# A nanobody at an arginine-rich site on magnesium-dependent phosphatase-1

An arginine on a surface loop was the landmark of this site on magnesium-dependent phosphatase-1, an enzyme from the Terrabacteria group. Arginine offers a partner two kinds of chemistry: a charged tip that can pair with an acid, and a hydrocarbon stem against which nonpolar groups can rest. The binder facing it was a 112-residue nanobody.

Target sequence: MAVRLVILDLDRTLWDHHNATELRAPFTRIDEQTVADATGVHVTLQPGARALLDTLRERRILISIASWNQPAPASAILETLGLRDYFVHPKVEFHPYKERTVSDLVRELSEEGVRLRPEEILYVDDRALHLRRVRRAVGPVQVLQAGVDIRDLRDVIGYLDRDPASTHSPVTAEEG

Starting nanobody: EVQLVESGGGLVQAGGSLRLSCVASGISISNDYLAWYRQPPGNERDWVATIDPDGTNYADSVKGRFTVSRDNAKNTLYLQMNSLEPEDTATYYCWDVTFNIWGQGTLVTVSS

Predicted starting complex, target first:
Amino acid sequence: MAVRLVILDLDRTLWDHHNATELRAPFTRIDEQTVADATGVHVTLQPGARALLDTLRERRILISIASWNQPAPASAILETLGLRDYFVHPKVEFHPYKERTVSDLVRELSEEGVRLRPEEILYVDDRALHLRRVRRAVGPVQVLQAGVDIRDLRDVIGYLDRDPASTHSPVTAEEG
Amino acid sequence: EVQLVESGGGLVQAGGSLRLSCVASGISISNDYLAWYRQPPGNERDWVATIDPDGTNYADSVKGRFTVSRDNAKNTLYLQMNSLEPEDTATYYCWDVTFNIWGQGTLVTVSS
Repeated sequence: MAVRLVILDLDRTLWDHHNATELRAPFTRIDEQTVADATGVHVTLQPGARALLDTLRERRILISIASWNQPAPASAILETLGLRDYFVHPKVEFHPYKERTVSDLVRELSEEGVRLRPEEILYVDDRALHLRRVRRAVGPVQVLQAGVDIRDLRDVIGYLDRDPASTHSPVTAEEG
Repeated sequence: EVQLVESGGGLVQAGGSLRLSCVASGISISNDYLAWYRQPPGNERDWVATIDPDGTNYADSVKGRFTVSRDNAKNTLYLQMNSLEPEDTATYYCWDVTFNIWGQGTLVTVSS
């Protein structure tokens, strides 16, 4: 089943920083890949981020966000990097329940006539627990663990046309 | 650079028909997710219809009366509106969902 929507986590997935919520506005653009917060802390896009986003858009694959962060700092970083317009229905919510965030995202898209089978969705997150919970809540979405299954975001491109049964092994580190 | 321009709005009596057009420039809309939204006076934008390469979807309030279509050669999205009701009065917007680009809108007024 070909992928038609890619949902990305932010911290340690799209960019290198572990917790955008800690960062202080305003953000200043350092270069094409990096912004700095008000205290001089840098946030740098993971390798291949811009290439992935451009490739997905050119292939007419929708892109969205599911992030456990305060909306303001995460949105400010995306805006400062010029990335906001890549994402349809981006969700940045300050709670740990990624399964709720992704489930609501998919439902909201469906209510606006963008109806996707779970097998057509690829979810990318650095945390195995979130990958497992999202599959339980949404169905057989395809998953990739950033930093484990992929090291450069361009690696995602190789999974867009794969048979869901042959993709990476699901996460196993679930604590209840 | 990239632009969507709606046209075809106007005043029509209840029971009448209108065809709206959305002409894209700066991008090809073939294979895009494209949508029509409407904003009734004093209200929020409501979803009307969506088209992608595989099919179409409609809001319940317009199903059976409205038809969305696309002409790739003219790079144009259409909305055929039949059996119009006063409740269809709104500014109609096209949206390229894939590229996240909105048009400026065209006003449709349905008189009773």

Residues are numbered sequentially along each chain, with no antibody numbering scheme. Every structure described here, and every gain, loss or lack of effect, was a computed estimate and not a measurement.

The landmark was the target's Arg60. In the starting complex, the nanobody's CDR1 loop reached it through a salt bridge from Asp32 and a backbone hydrogen bond at Ser28. From CDR3, Thr98 and Phe99 lay against it, and Phe99 also met the target's helical Arg57. CDR2 and the framework residues Tyr37 and Trp47 covered a second patch, running from the target's Glu111 to Arg115.

Each candidate carried one substitution and was compared with the current lead, initially the starting nanobody. A substitution was carried forward only if it improved on that lead.

## The loops around Arg60

The first candidate had arginine in place of Phe99 in CDR3, and by the model it was far less likely to bind. The phenyl ring had rested against the target's Arg57 and Arg60, whereas the variant could not be placed on the target with any certainty. Exchanging a flat, neutral ring for a positive charge beside those arginines probably removed a good packing surface and added repulsion.

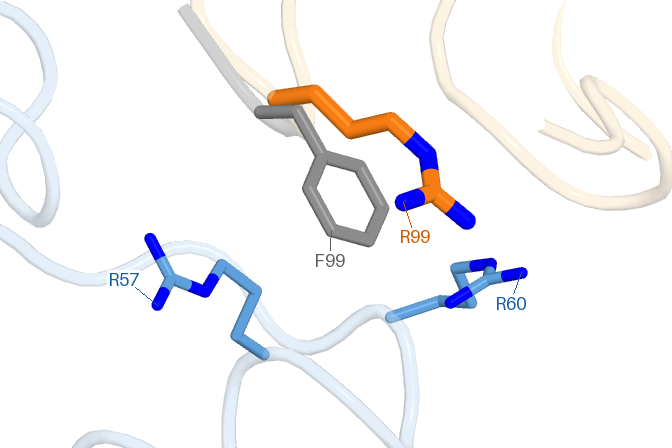
Arginine in place of Phe99 beside the target's Arg57 and Arg60, with the old side chain gray, the new one orange and target residues blue. Each close-up shows one of several predicted models, with close polar atoms joined by dashes; a bond that most other predictions lack is treated as absent in the text.

Isoleucine in place of the neighboring Thr98 raised the predicted likelihood of binding. Threonine had touched only Arg60, but isoleucine also reached the target's Arg57, Ile61 and Leu62. Elsewhere in the nanobody, Asp32 settled against Arg60, and Asn100 gained contact and a hydrogen bond with the target's Asp85. Arginine stems and aliphatic residues make a largely nonpolar surface, which plausibly suited a hydrocarbon better than a hydroxyl group. This candidate became the current lead.

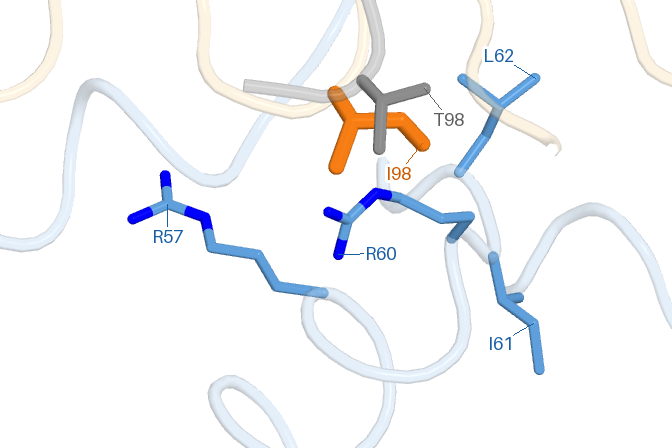
Isoleucine in place of Thr98, with the target's Arg57, Arg60, Ile61 and Leu62.

With arginine in place of Ser28 in CDR1, the model judged binding less likely. The backbone hydrogen bond to Arg60 survived, and the long side chain found no new partner. The contacts therefore did not explain the decline, although added positive charge near Arg60 may have contributed.

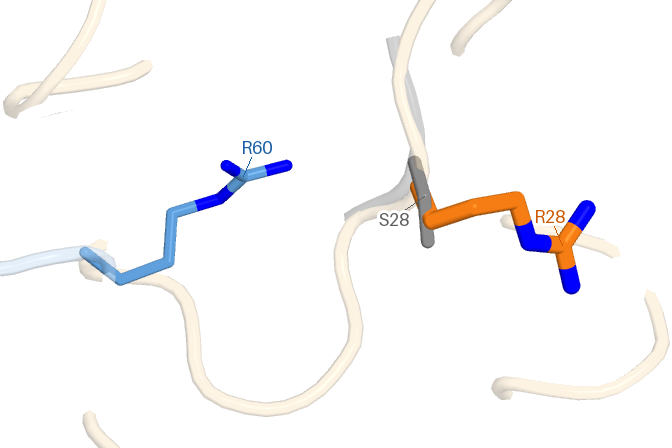
Arginine in place of Ser28, near the target's Arg60.

Alanine in place of Asp32, also in CDR1, sharply lowered the modelled chance of binding. Aspartate had both leaned on Arg60 and paired with its charge, and without it no reliable binding arrangement emerged. A methyl group can neither form a salt bridge nor reach as far, so this candidate alone could not separate the value of charge from that of shape.

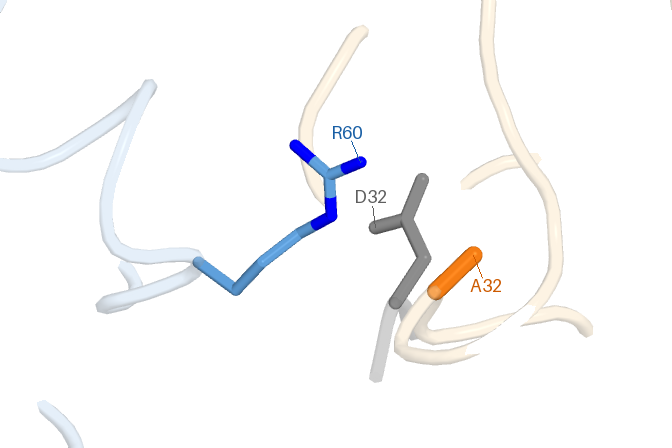
Alanine in place of Asp32, facing the target's Arg60.

## CDR3 and the surface from Leu62 to Val88

The candidate with leucine in place of Val97 in CDR3 was more likely to bind, according to the model. Valine had sat against the target's Leu62 and Val88, while leucine only grazed these and Val114. The nanobody's Trp95 came into contact with Val88, but Asp52 lost a salt bridge to the target's Arg4, and Asn100 lost its hydrogen bond to Asp85. These mixed changes gave no clear reason for the gain, though a slightly larger aliphatic group may have suited the nonpolar patch. The current lead now carried Leu97 and Ile98.

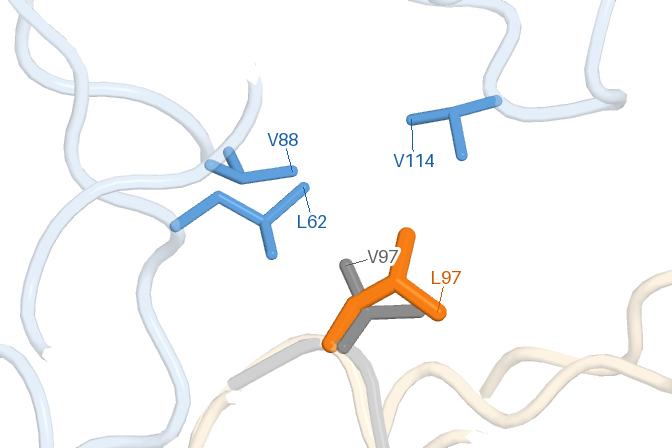
Leucine in place of Val97, with the target's Leu62, Val88 and Val114.

Isoleucine in place of the new Leu97 left the predicted chance of binding about the same. It made firmer contact with Leu62 and Val88, and the bonds from Asp52 to Arg4 and from Asn100 to Asp85 returned, while Trp95 parted from Val88. The two isomers thus reached a similar result through different contacts, suggesting that size and nonpolar character mattered more than branching. Leucine stayed.

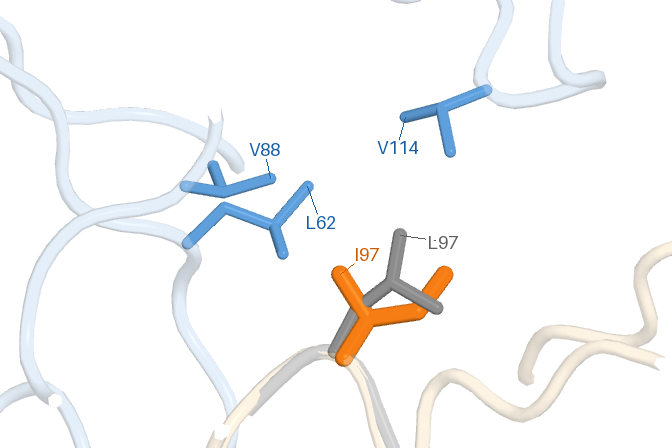
Isoleucine in place of Leu97, with the target's Leu62, Val88 and Val114.

Binding became much less likely in the model with proline in place of Phe99. Where the aromatic ring had lain against Arg57 and Arg60, proline merely brushed them and Asp85. The nanobody's Ile98 also lost touch with Ile61, and a new hydrogen bond from Asn100 to the backbone of Asp85 did not compensate. Proline may have bent the loop, but what it shared with the earlier arginine was the absence of a broad aromatic face.

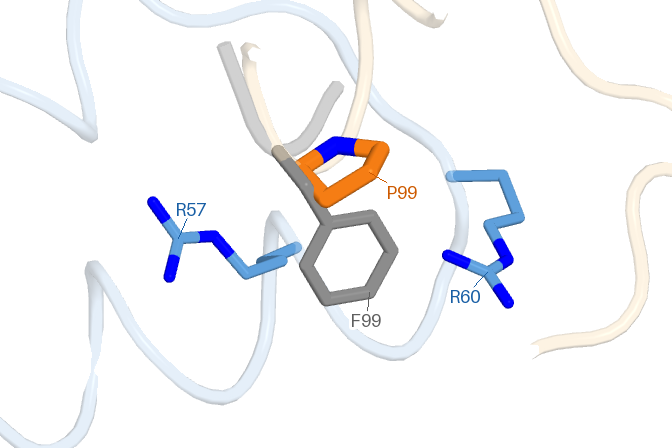
Proline in place of Phe99, beside the target's Arg57 and Arg60.

Aspartate in place of Asn100, further along CDR3, made the nanobody less likely to bind by the model's estimate. Both side chains lay against the target's Asp85, but the new one brought a negative charge up to another. Since asparagine and aspartate are nearly identical in shape, repulsion was the probable cause. The return of the salt bridge between Asp52 and Arg4 did not offset it.

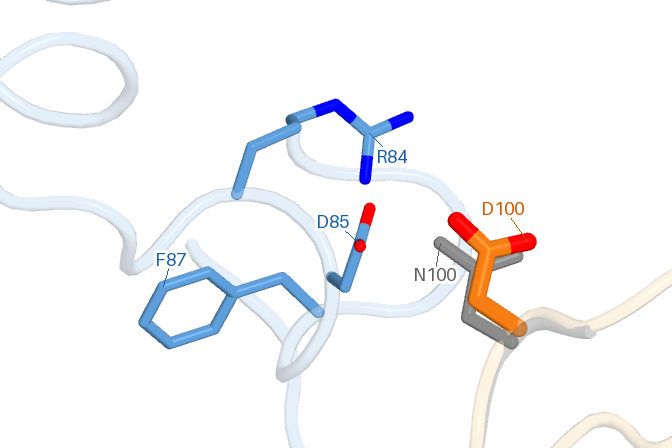
Aspartate in place of Asn100, with the target's Arg84, Asp85 and Phe87.

## Side chains facing Arg60 and its neighbors

Tryptophan in place of Ile98 gave a candidate that the model rated far less likely to bind. Isoleucine had fitted among Arg57, Arg60, Ile61 and Leu62, but with tryptophan the position of the nanobody became uncertain. The rigid double ring was probably too large for that space.

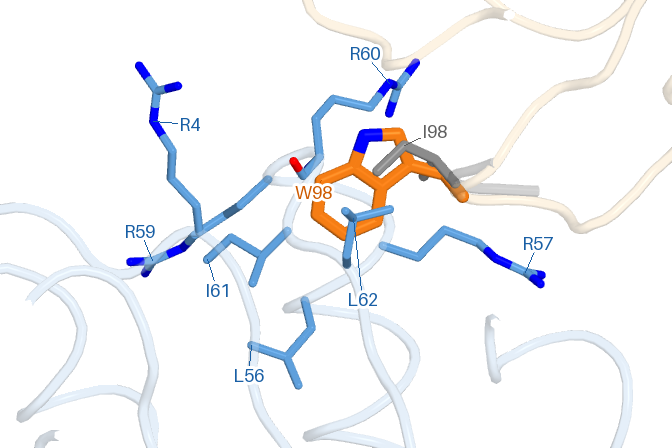
Tryptophan in place of Ile98, laid onto the current lead's pose, with target residues including Arg57, Arg60, Ile61 and Leu62.

For methionine in place of Asp32, the predicted likelihood of binding fell steeply. The salt bridge gave way to a glancing contact with Arg60, Ser28 lost its backbone hydrogen bond to the same arginine, and Trp95 left Val88. The bonds from Asp52 to Arg4 and from Asn100 to Asp85 reappeared to little avail. Methionine had the reach that alanine lacked, which pointed to the carboxylate as the missing feature.

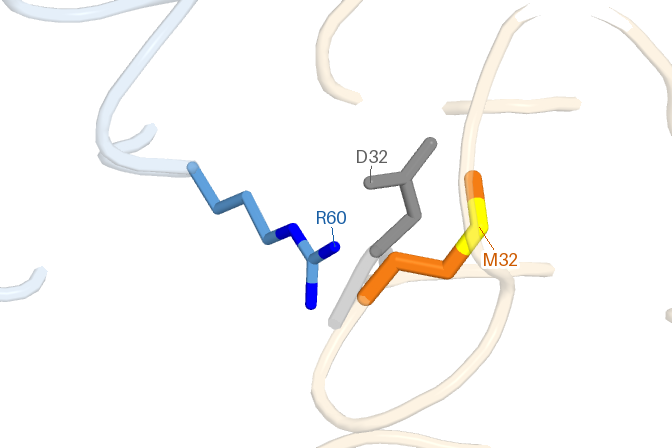
Methionine in place of Asp32, facing the target's Arg60.

Tyrosine in place of Asp32 was also far less likely to bind, by the model. Only a backbone hydrogen bond now linked this position to Arg60. The nanobody's Asp96 took up a salt bridge with that arginine, Asn100 regained its bond to Asp85, and Asp54 no longer lay near the like-charged Glu120 of the target. However, Ser28 lost its bond to Arg60 and Trp95 its contact with Val88. An acid supplied from elsewhere apparently could not stand in for the one at position 32.

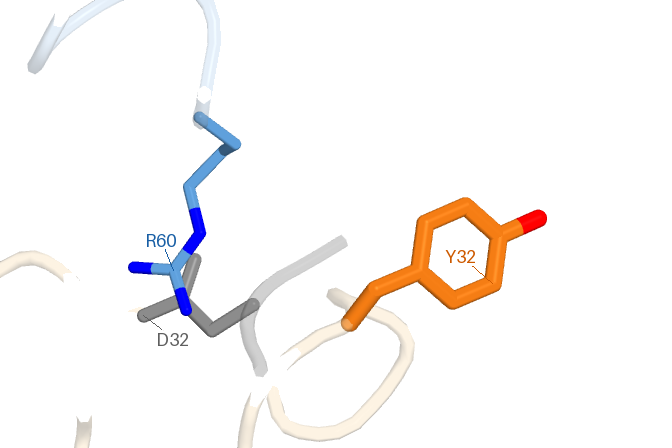
Tyrosine in place of Asp32, facing the target's Arg60.

The model saw essentially no change in the likelihood of binding with valine in place of Ile98. The shorter side chain kept Arg57 and Arg60 but no longer reached Ile61 or Leu62, so those deeper contacts seemed dispensable. Valine is close to threonine in shape, which suggested that the earlier gain at this position owed more to replacing the hydroxyl than to added length. The current lead kept isoleucine.

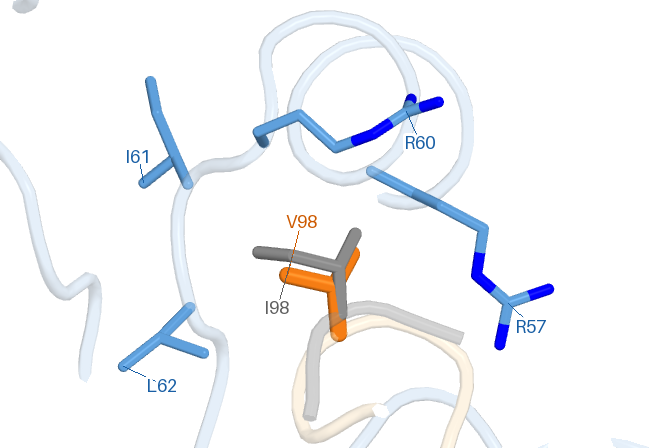
Valine in place of Ile98, with the target's Arg57, Arg60, Ile61 and Leu62.

## The Gly113 and Arg60 patches

Aspartate in place of Thr50 in CDR2 caused a large drop in the computed chance of binding. Threonine had hydrogen-bonded to the backbone of the target's Glu112 and lain against Gly113, whereas the variant yielded no dependable model of the complex. A backbone carbonyl needs a hydrogen donor, which a hydroxyl can provide and a carboxylate cannot. Negative charge near the target's Glu111 and Glu112 may have added to the penalty.

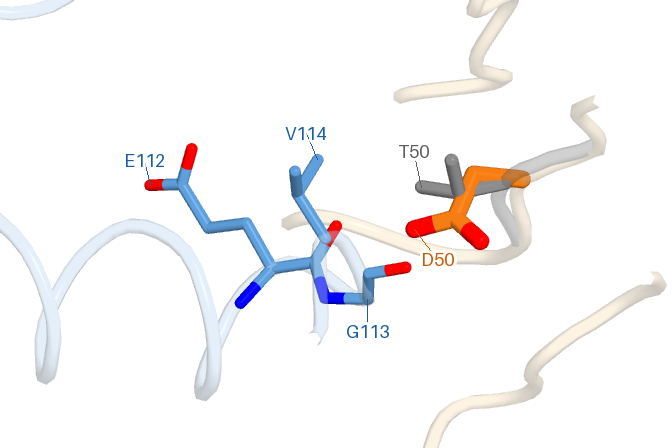
Aspartate in place of Thr50, laid onto the current lead's pose, with the target's Glu112, Gly113 and Val114.

With phenylalanine in place of Ile98, the nanobody was much less likely to bind in the model. As with tryptophan, no well-defined complex replaced the fit of isoleucine among Arg57, Arg60, Ile61 and Leu62. Nonpolar character was evidently not enough: a ring that served well at position 99 appeared too bulky one residue earlier.

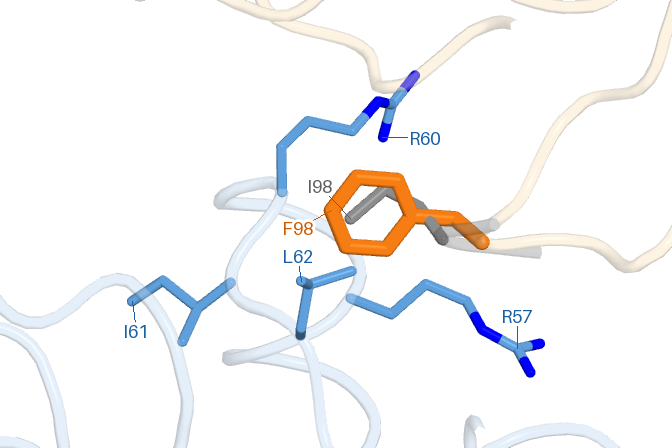
Phenylalanine in place of Ile98, with the target's Arg57, Arg60, Ile61 and Leu62.

Threonine in place of Asp52 in CDR2 improved the modelled odds of binding. In the current lead the aspartate had no steady partner, its salt bridge to Arg4 having come and gone among the candidates, and threonine only skimmed the target's Gly113. So light a touch hardly explained the gain. Removing a poorly paired charge, which is costly to take out of water, may have helped. Thr52 joined Leu97 and Ile98 in the current lead.

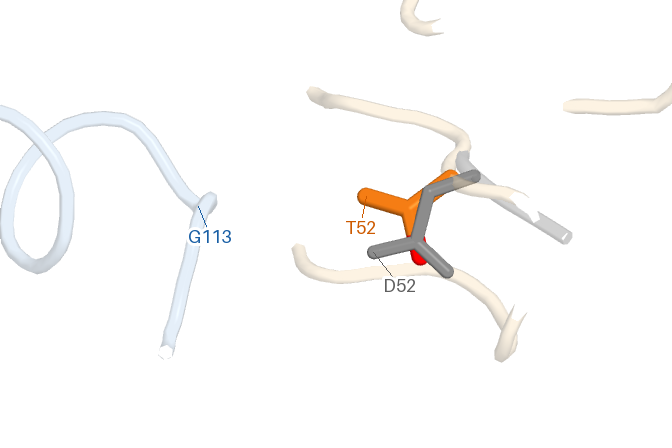
Threonine in place of Asp52, near the target's Gly113.

Arginine in place of Asp32 left the nanobody less likely to bind, as the model had it. The new side chain still lay against Arg60, but the salt bridge became a meeting of like charges, and both Ser28 and Phe99 lost their hold on that residue. The decline again fitted a need for the carboxylate. The contacts did not explain why reversing the charge cost less than the neutral substitutions had, each measured against its own lead.

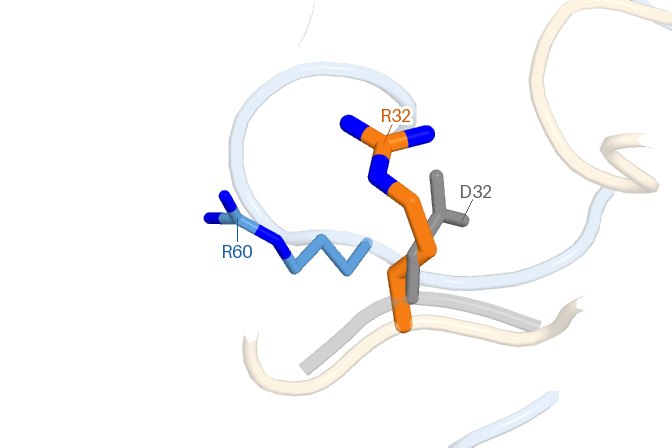
Arginine in place of Asp32, facing the target's Arg60.

## The interface as a whole

The best design combined threonine in place of Asp52, leucine in place of Val97 and isoleucine in place of Thr98. By the model it was far more likely to bind than the starting nanobody, and its interface was predicted with confidence.

Final nanobody: EVQLVESGGGLVQAGGSLRLSCVASGISISNDYLAWYRQPPGNERDWVATITPDGTNYADSVKGRFTVSRDNAKNTLYLQMNSLEPEDTATYYCWDLIFNIWGQGTLVTVSS

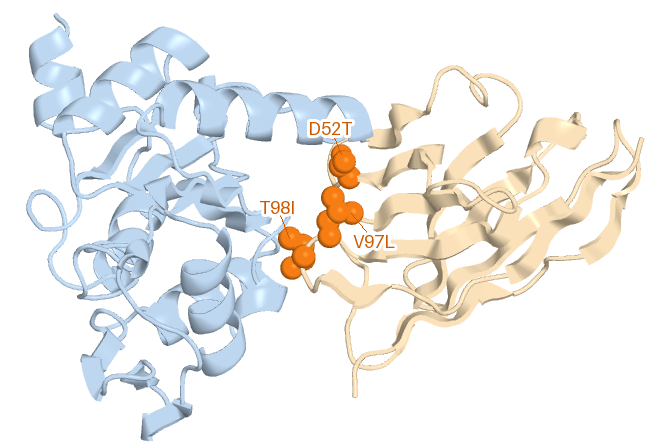
The whole final complex, with the target pale blue, the nanobody pale orange and the side chains that differ from the start as orange spheres.

The predictions favored a binder that met both chemistries of the target's Arg60: aspartate at position 32 for its charge, and phenylalanine at 99 to lie against it and Arg57. Position 98 called for a compact, branched hydrocarbon, either isoleucine or valine. Position 97 did best with leucine or isoleucine over the target's nonpolar patch around Val88.

Toward the edges, the predictions preferred small, neutral, polar side chains: threonine at 50 against the backbone of Glu112, threonine at 52 near Gly113, asparagine at 100 beside Asp85, and serine at 28. Tyr33, Tyr37, Trp47, Asp54 and Asn57 of the nanobody also contacted the target, but were never varied. The choices to avoid, by the model, were any loss of the acid at 32, aromatic bulk at 98, proline at 99, arginine at 28, 32 or 99 near the target's own arginines, and aspartate at 50 or 100 near its acids.